Designing an antibody against an A/G-specific adenine glycosylase

The target, A/G-specific adenine glycosylase from Actinomycetes, possibly just one domain of it: MRGLLLAVLRDAPGPVPHQRLDQVWHDDVQRARALAGLVTDGLVEPVGEESFRLAGDGPPVPLPRP

The starting antibody Fv, its heavy (HC) and light (LC) chains each numbered sequentially: VH: QVQLQESGPGLVKPSETLSLTCTVSGGSKYFSVYAWGWIRQPPGKGLEWIGSIGHGGRTNYNPSLKSRVTISVDTSKNQFSLKMNSMTAADTAVYYCARGRIYRLSRRRRGYRFNFEYWGQGTLVTVSS VL: QSALTQPPSVSGAPGQRVAISCTGSSANIGAGNYVHWYQQLPRTAPKLLIYGNSYRVSGVPDRFSGSQSGTSASLVITGLQPEDEADYFCQSFDSSLNAAVFGTGTKVTVL

Modelled complex:
């Protein structure tokens, strides 16, 4: 499952909306667990409230305005 | 827009248990990709991290408080909670809940990112007879 | 708990430069863990100001800058404004304690 999520993120030109990631696997609980693990491991990061990207070598994701 | 709001009693008697809840609104569908933390501030003093809960329900606690702290999450309600046993006057403080990010930096850059990007407004808890 | 050490206060006139040090150890800043900075205006919650040592949160003026070297970090405010009068806290992760650690806090006073 982690590999399916990474493949989508790897192939995307920019941040991927969660709706696209939701299509990767039918079990919401397993998908959420895999995604959270990828984030904790530093492989993926949230962008805004609706999208994700591969965590890269560049600057961390810009955080929202205070 | 993400908002966090603390709720719970503002007055606790010595030796009793503090129970606070943080309700999160306007946030991501994927609640568990974040770390959810509690931080306190005695009046006129600095910030003290109490603990956090994150992926897989993993908790992480300030070692000086660990023996009397429990943090839990209810993802179905977008809530997380703090229980702190054996309260004393020294525990009088403003209690904040916060959403944070915690994860490893890349293999090339060793270390961790652990910050708190959104905070509740805080709730004063007074411990008094 | 161990804290990151900051000066209790710094002051400057409007338009001047102030710097706030944040001194840690090999277990926290020196372990490669990022430093973050929070601004706390009077009677308000802290707000994230600088993250990842040097990145400003969107909307934070560029007169705020952060840096890290060795076991220490610094927040610099140039062109000091009256609205910058607040408490400032650094924060990192301590790898030996497996814990978030905050700095002792610095009150910035605008003269």
């Amino acid at each position: 499952m982690r590999g399916l999520l990474l493949a989508v993120l790897r192939d995307a030109p920019g941040p991927v909306p969660h709706q696209r990631l939701d299509q990767v696997w039918h079990d919401d609980v397993q998908r959420a667990r895999a995604l959270a693990g990828l984030v904790t491991d530093g492989l993926v990061e949230p962008v805004g409230e609706e999208s994700f990207r591969l965590a890269g070598d560049g600057p961390p994701v810009p955080l929202p305005r205070p | 827009q993400v908002q966090l709001q603390e709720s719970g009693p503002g007055l606790v008697k010595p030796s009793e248990t503090l129970s606070l809840t943080c309700t999160v609104s306007g946030g991501s569908k994927y609640f568990s990709v974040y770390a959810w933390g509690w931080i306190r501030q005695p009046p006129g003093k600095g910030l003290e991290w109490i603990g956090s809960i994150g992926h897989g329900g993993r908790t992480n606690y300030n070692p000086s408080l660990k023996s009397r702290v429990t943090i839990s999450v209810d993802t179905s309600k977008n809530q997380f909670s703090l229980k702190m046993n054996s309260m004393t006057a020294a525990d009088t403080a403003v209690y904040y809940c916060a959403r944070g990010r915690i994860y490893r930096l890349s293999r090339r850059r060793r270390g961790y990112r652990f910050n708190f990007e959104y905070w509740g407004q805080g709730t004063l808890v007074t411990v008094s007879s | 708990q161990s804290a990151l050490t900051q000066p209790p206060s710094v002051s400057g006139a409007p338009g001047q430069r102030v710097a706030i040090s944040c001194t840690g150890s090999s277990a926290n800043i020196g372990a490669g863990n990022y430093v973050h900075w929070y601004q706390q205006l009077p009677r308000t919650a802290p707000k994230l100001l600088i993250y990842g040592n040097s990145y400003r949160v969107s909307g934070v003026p560029d007169r705020f800058s952060g840096s890290q070297s060795g076991t220490s970090a610094s927040l610099v405010i140039t062109g000091l404004q009256p609205e910058d009068e607040a408490d400032y806290f650094c924060q990192s992760f301590d790898s030996s304690l497996n814990a978030a650690v905050f700095g002792t806090g610095t009150k910035v006073t605008v003269l």

Every structure and binding outcome here is a computed prediction, not a measurement.

Is the HC S32->W / LC Y51->I variant predicted to be a stronger or weaker binder than the starting design?

Prediction: Stronger. In CDR-H1, HC S32 grazes target A32 and A36, and the tryptophan grazes only A36. In the framework, LC Y51 lies against target P60, P62 and L63 and hydrogen-bonds to the backbone of V61 and L63; isoleucine keeps just the proline contacts. Elsewhere, HC K29 gains target H18 and HC V33 loses target A36. These contacts do not explain the gain, and neither mutation can be credited alone. Both are carried forward in the template, the best design so far.

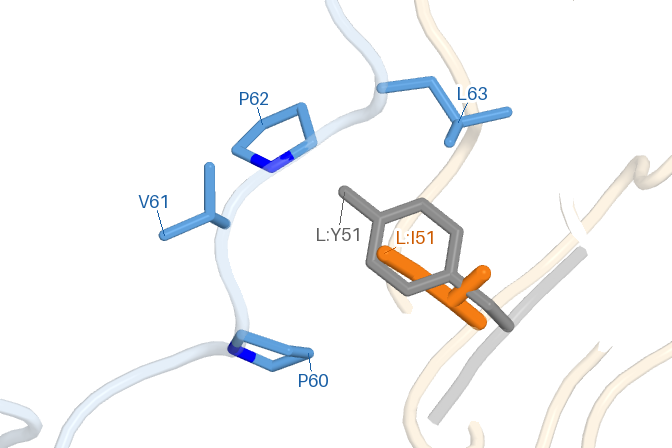
LC Y51->I beside target P60, V61, P62 and L63, with the old side chain gray, the new one orange and the target's residues blue. The close-ups each come from a single predicted structure, whose polar contacts are dashed; the text follows the consensus of the predictions, so the two can differ.

Would you expect LC Y55->V to push the affinity up or down?

Prediction: Down. This CDR-L2 tyrosine rests on target P59 and P60, while valine touches P60 and P62. New contacts from HC V33 to target A36 and HC Y103 to target E45 do not compensate. Aromatic rings stack well against prolines, and a small branched side chain probably covers this stretch less well. The template keeps its tyrosine.

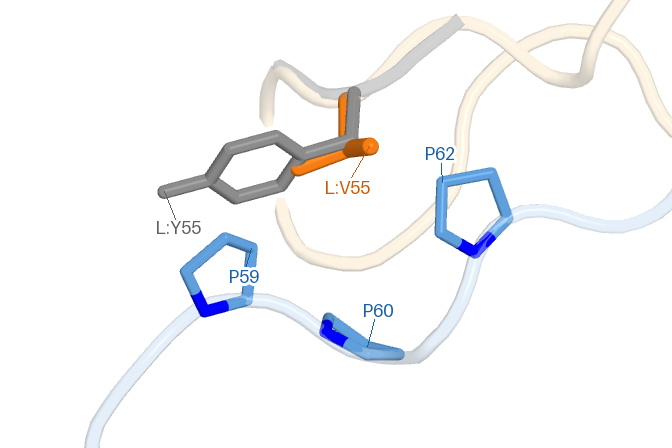
LC Y55->V with target P59, P60 and P62.

Which better describes the modelled HC A35->V variant: a stronger binder than the template, or a weaker one?

Prediction: A stronger binder. Neither alanine nor valine at this CDR-H1 position makes a lasting contact with the target, so the interface offers no direct explanation. The larger side chain may fill space within the antibody and steady the loop. HC V35 joins the template.

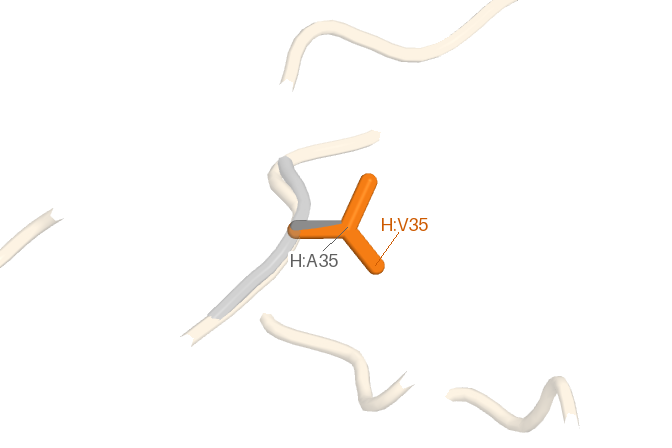
HC A35->V, with no target residue near enough to be drawn.

What happens to predicted affinity when HC Y34->F / HC Y103->H is introduced?

Prediction: Affinity holds steady. In CDR-H1, phenylalanine preserves the contact of HC Y34 with target P46 but lacks the hydroxyl, and the hydrogen bond to the target G48 backbone goes. In CDR-H3, HC Y103 leans on target V39 and E45, which histidine only brushes. HC S28 makes further contact with target E49, while HC E117 loses target L63. The hydroxyl at HC 34 seems dispensable, although the changes could be offsetting each other. Neither mutation is kept.

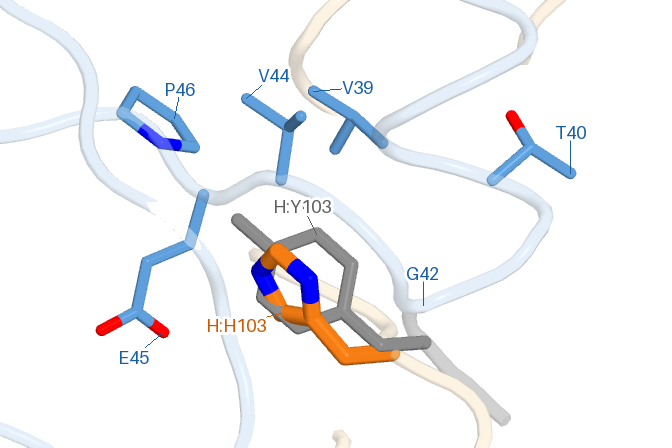
HC Y103->H with target V39, E45, P46 and their neighbours.

Should we expect HC V33->S to give a stronger or weaker binder than the template?

Prediction: Weaker, by a wide margin. This CDR-H1 valine nestles among target L35, V39, P46 and F52, a hydrophobic patch where helix meets strand. Serine reaches only F52, and HC H55 also loses target R33. A small polar side chain probably leaves the patch poorly filled and puts a hydroxyl in greasy surroundings. The valine stays.

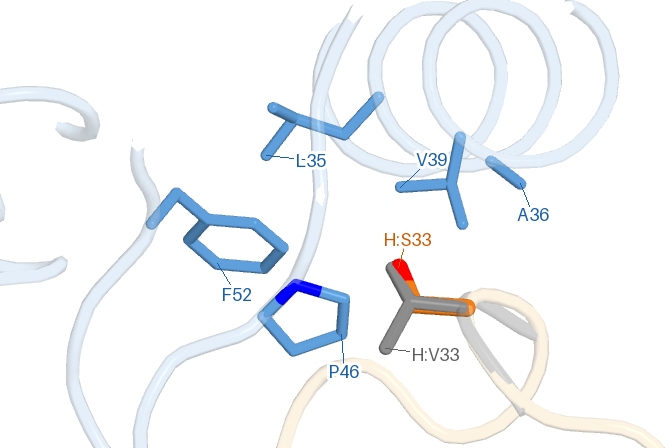
HC V33->S with target L35, A36, V39, P46 and F52.

In your opinion, does HC Y34->I move the computed affinity up or down?

Prediction: Down, sharply. The tyrosine lies against target P46 and hydrogen-bonds to the target G48 backbone. With isoleucine, the complex cannot be modelled reliably, so there are no new contacts to read. Since phenylalanine is tolerated here, at least alongside HC Y103->H, the likely need is a flat aromatic ring against the proline. The template is unchanged.

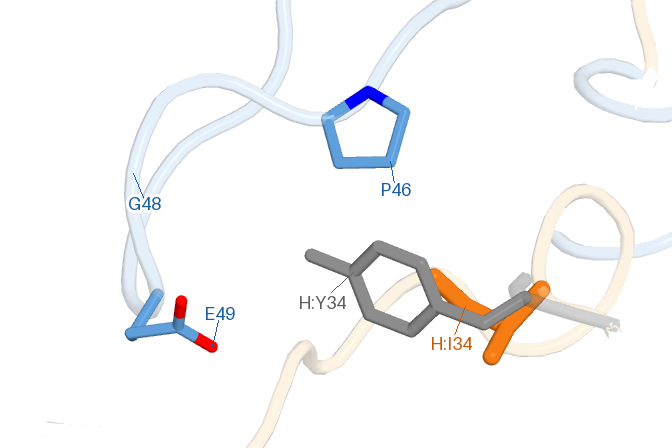
HC Y34->I, laid onto the earlier design's pose, with target P46, G48 and E49.

Is the HC Y30->G variant better described as a stronger or a weaker predicted binder than the template?

Prediction: A much weaker one. In CDR-H1, HC Y30 sits among target H18, A32, L35 and F52 and hydrogen-bonds to target D22 and R31. Its ring suits the nonpolar surface and its hydroxyl the charged rim. The glycine variant finds no dependable placement on the target, plausibly because it removes this anchor and loosens the loop. The tyrosine remains.

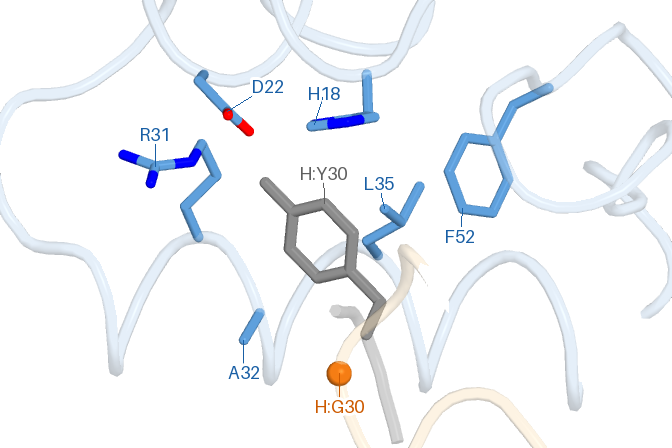
HC Y30->G, laid onto the earlier design's pose, with target H18, D22, R31, A32, L35 and F52.

How does the modelled affinity respond when HC E117->D is introduced?

Prediction: Affinity falls steeply. The CDR-H3 glutamate rests against target L63, which the shorter aspartate hardly reaches. CDR-H1 suffers too: HC S28 loses its backbone hydrogen bond to target E49, HC K29 its contact with target H18, and HC Y34 its bond to target G48. The L63 contact also disappears in the HC Y34->F / HC Y103->H step without a predicted penalty, so the wider disturbance is the likelier cause. The glutamate is retained.

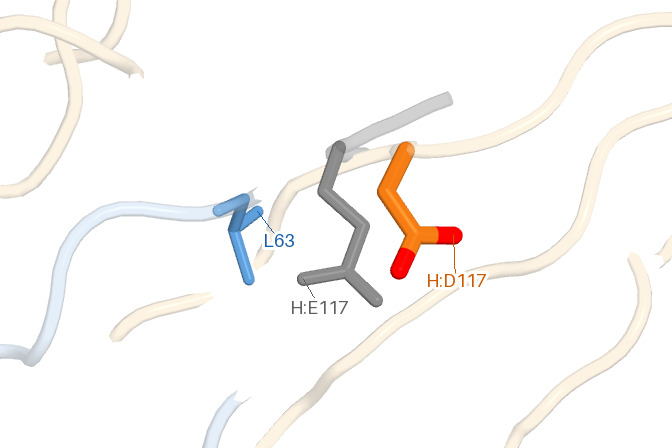
HC E117->D beside target L63.

Does HC R113->Q make a stronger or weaker binder than the template in the model?

Prediction: Stronger. This CDR-H3 arginine forms a salt bridge with target E45 and touches target P60, whereas glutamine has no persistent target contact. Around it, HC Y103 trades target V39 for P60, HC Y112 gains target T40, and LC Y55 gains target P62. An exposed salt bridge can be worth little once the cost of shedding water is paid, and giving this one up may let the loop settle more favorably. HC Q113 enters the template.

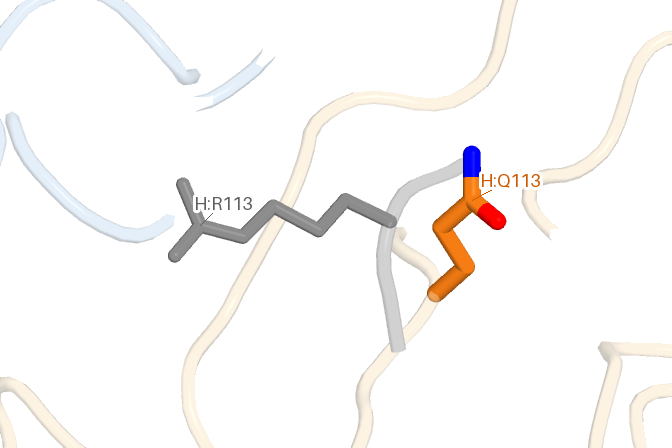
HC R113->Q, with the old binder laid onto the new pose and no target residue close enough to be drawn.

Which way do you think HC Y30->L / HC H55->Y pushes the predicted affinity, up or down?

Prediction: Down. Leucine at HC 30 still meets target A32, L35 and F52, but gives up H18 and the hydrogen bonds to D22 and R31. In CDR-H2, HC H55 touches target R33 and A36; tyrosine keeps these and adds G37 and a hydrogen bond to the R33 backbone. Elsewhere, HC V2 loses target E49, HC V33 loses target L35, and HC K29 moves away from the like charge of target R31. Losing the HC Y30 hydrogen bonds is a plausible cause and fits the glycine result, but this pair cannot prove it. Both mutations are dropped.

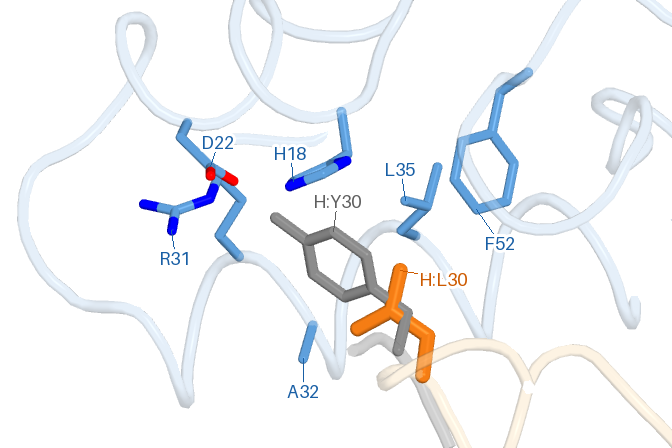
HC Y30->L with target H18, D22, R31, A32, L35 and F52.

Which would you call the modelled HC N115->S variant: a stronger binder than the template, or a weaker one?

Prediction: Neither; it binds about equivalently. Neither side chain at this CDR-H3 position holds on to the target, and the only contact lost is between HC V33 and target L35. One small polar residue apparently serves as well as the other. The template keeps its asparagine.

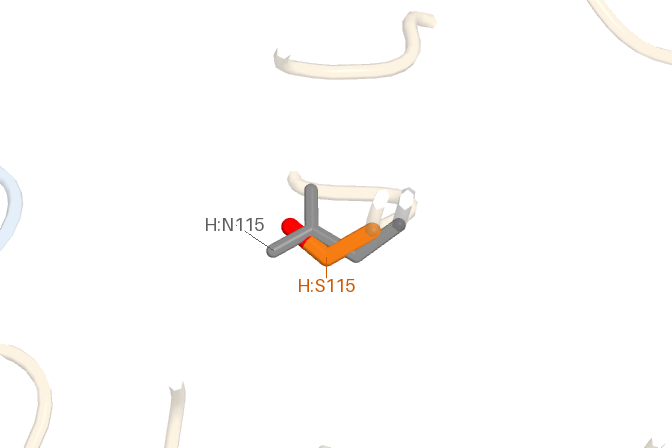
HC N115->S, with no target residue within drawing range.

What becomes of the computed affinity when LC Y34->F / LC Y55->N is introduced?

Prediction: Affinity falls a long way. LC Y34, in CDR-L1, touches target P60, and LC Y55 spans target P59, P60 and P62. Neither replacement stays in contact. HC Y103 shifts from target P60 to G42 and HC Y112 loses target T40, although HC V33 gains target A36 and P46. Much of the hold on the proline-rich stretch is gone. The valine result makes LC 55 a reasonable suspect, but LC Y34->F may contribute. Both tyrosines stay.

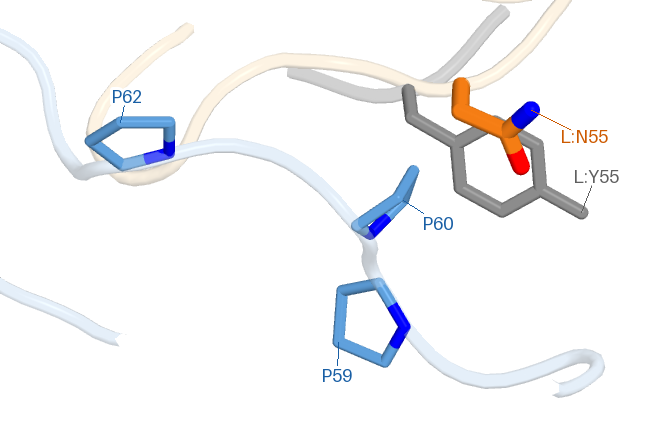
LC Y55->N with target P59, P60 and P62.

Is the HC V33->F / LC G52->I variant expected to bind more strongly or more weakly than the template?

Prediction: Far more weakly. In the template, HC V33 fits against target L35, V39 and F52, while LC G52 in CDR-L2 skims target P60. The variant yields no trustworthy model of the complex. Both mutations add bulk near the target, so crowding is plausible, though either could be responsible. Neither is carried forward.

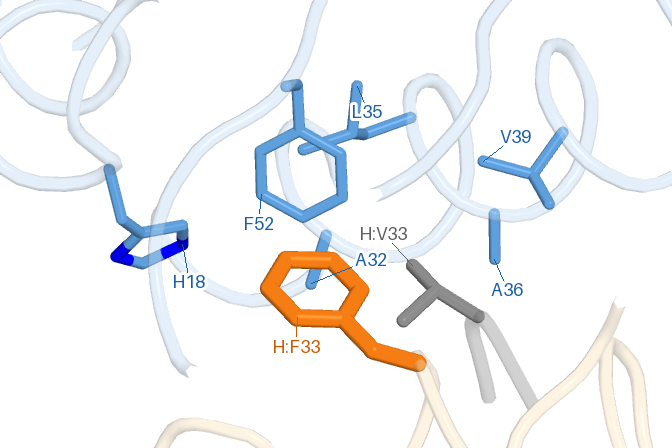
HC V33->F with target L35, V39, F52 and their neighbours.

What is your view: does HC R101->Y send the predicted affinity up or down?

Prediction: Down, and by a lot. This CDR-H3 arginine hydrogen-bonds to the target P46 backbone and lies against P46 and L63, linking a target strand to the proline-rich stretch. Tyrosine touches target P46 and P62 but loses the bond and L63. HC V2 and HC S28 also let go of target E49, and HC K29 of target H18. A long, flexible hydrogen-bond donor seems to fit here in a way that a rigid ring does not. The arginine stays.

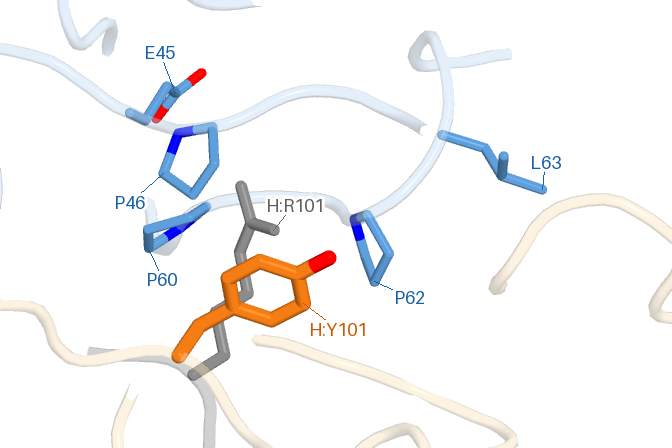
HC R101->Y with target E45, P46, P60, P62 and L63.

Which fits the modelled HC Y103->Q / LC I51->Y variant: a stronger binder than the template, or a weaker one?

Prediction: A far weaker one. HC Y103 now rests on target P60, whereas glutamine turns to target V39 and hydrogen-bonds to the V44 backbone. LC I51 touches target P62; the restored tyrosine meets target P59, V61 and L63 without regaining its original hydrogen bonds. HC H55 gains target G37 and HC R104 a backbone hydrogen bond with target T40, but HC Y112 loses T40 and LC Y55 loses target P62. Poorer coverage of P60 and P62 may outweigh the additions, though the mutations' effects cannot be separated. The template is unchanged.

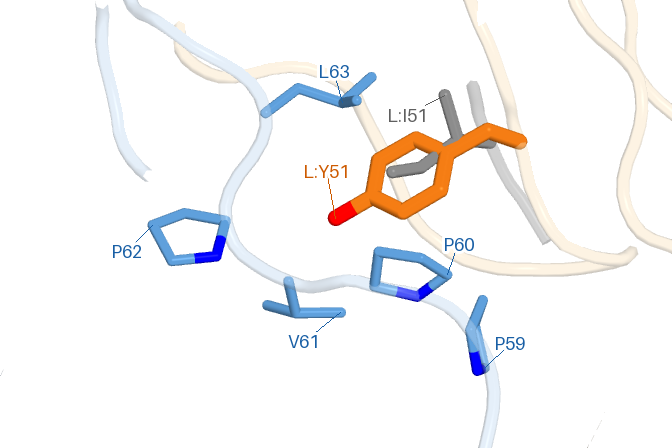
LC I51->Y with target P59, P60, V61, P62 and L63.

The best design overall carries HC S32->W / HC A35->V / HC R113->Q / LC Y51->I. Its interface is modelled with confidence, and it is predicted to bind far better than the starting design.

Its sequence: VH: QVQLQESGPGLVKPSETLSLTCTVSGGSKYFWVYVWGWIRQPPGKGLEWIGSIGHGGRTNYNPSLKSRVTISVDTSKNQFSLKMNSMTAADTAVYYCARGRIYRLSRRRRGYQFNFEYWGQGTLVTVSS VL: QSALTQPPSVSGAPGQRVAISCTGSSANIGAGNYVHWYQQLPRTAPKLLIIGNSYRVSGVPDRFSGSQSGTSASLVITGLQPEDEADYFCQSFDSSLNAAVFGTGTKVTVL

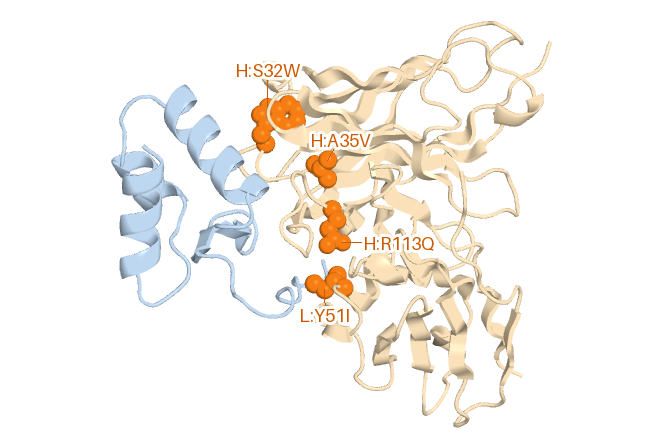
The whole final complex, with the target pale blue, the binder pale orange and the side chains that differ from the start as orange spheres.

So what does this target want from a binder? On the patch around target L35, V39 and F52, the predictions favor a compact hydrophobic residue at HC 33, and beside it a tyrosine at HC 30 that also reaches target D22 and R31. At target P46 they favor an aromatic ring at HC 34 and an arginine at HC 101 that bonds to the backbone. Salt bridges from HC K29 to target D22 and HC R99 to target E49 persist in the final model, though neither is tested.

Along target P59 to L63, the predictions favor tyrosine at LC 55 and glutamate over aspartate at HC 117. The tyrosines at LC 34 and HC 103, isoleucine at LC 51 and tryptophan at HC 32 belong to the best design, but are judged only in pairs. Valine at HC 35 and glutamine at HC 113 are each favored without steady target contact.

The predictions argue against shrinking the anchoring side chains, making HC 33 polar, or adding bulk at HC 33 and LC 52 together. Nor do they reward every polar contact: the salt bridge to target E45 is expendable, and added hydrogen bonds do not rescue variants that give up packing elsewhere.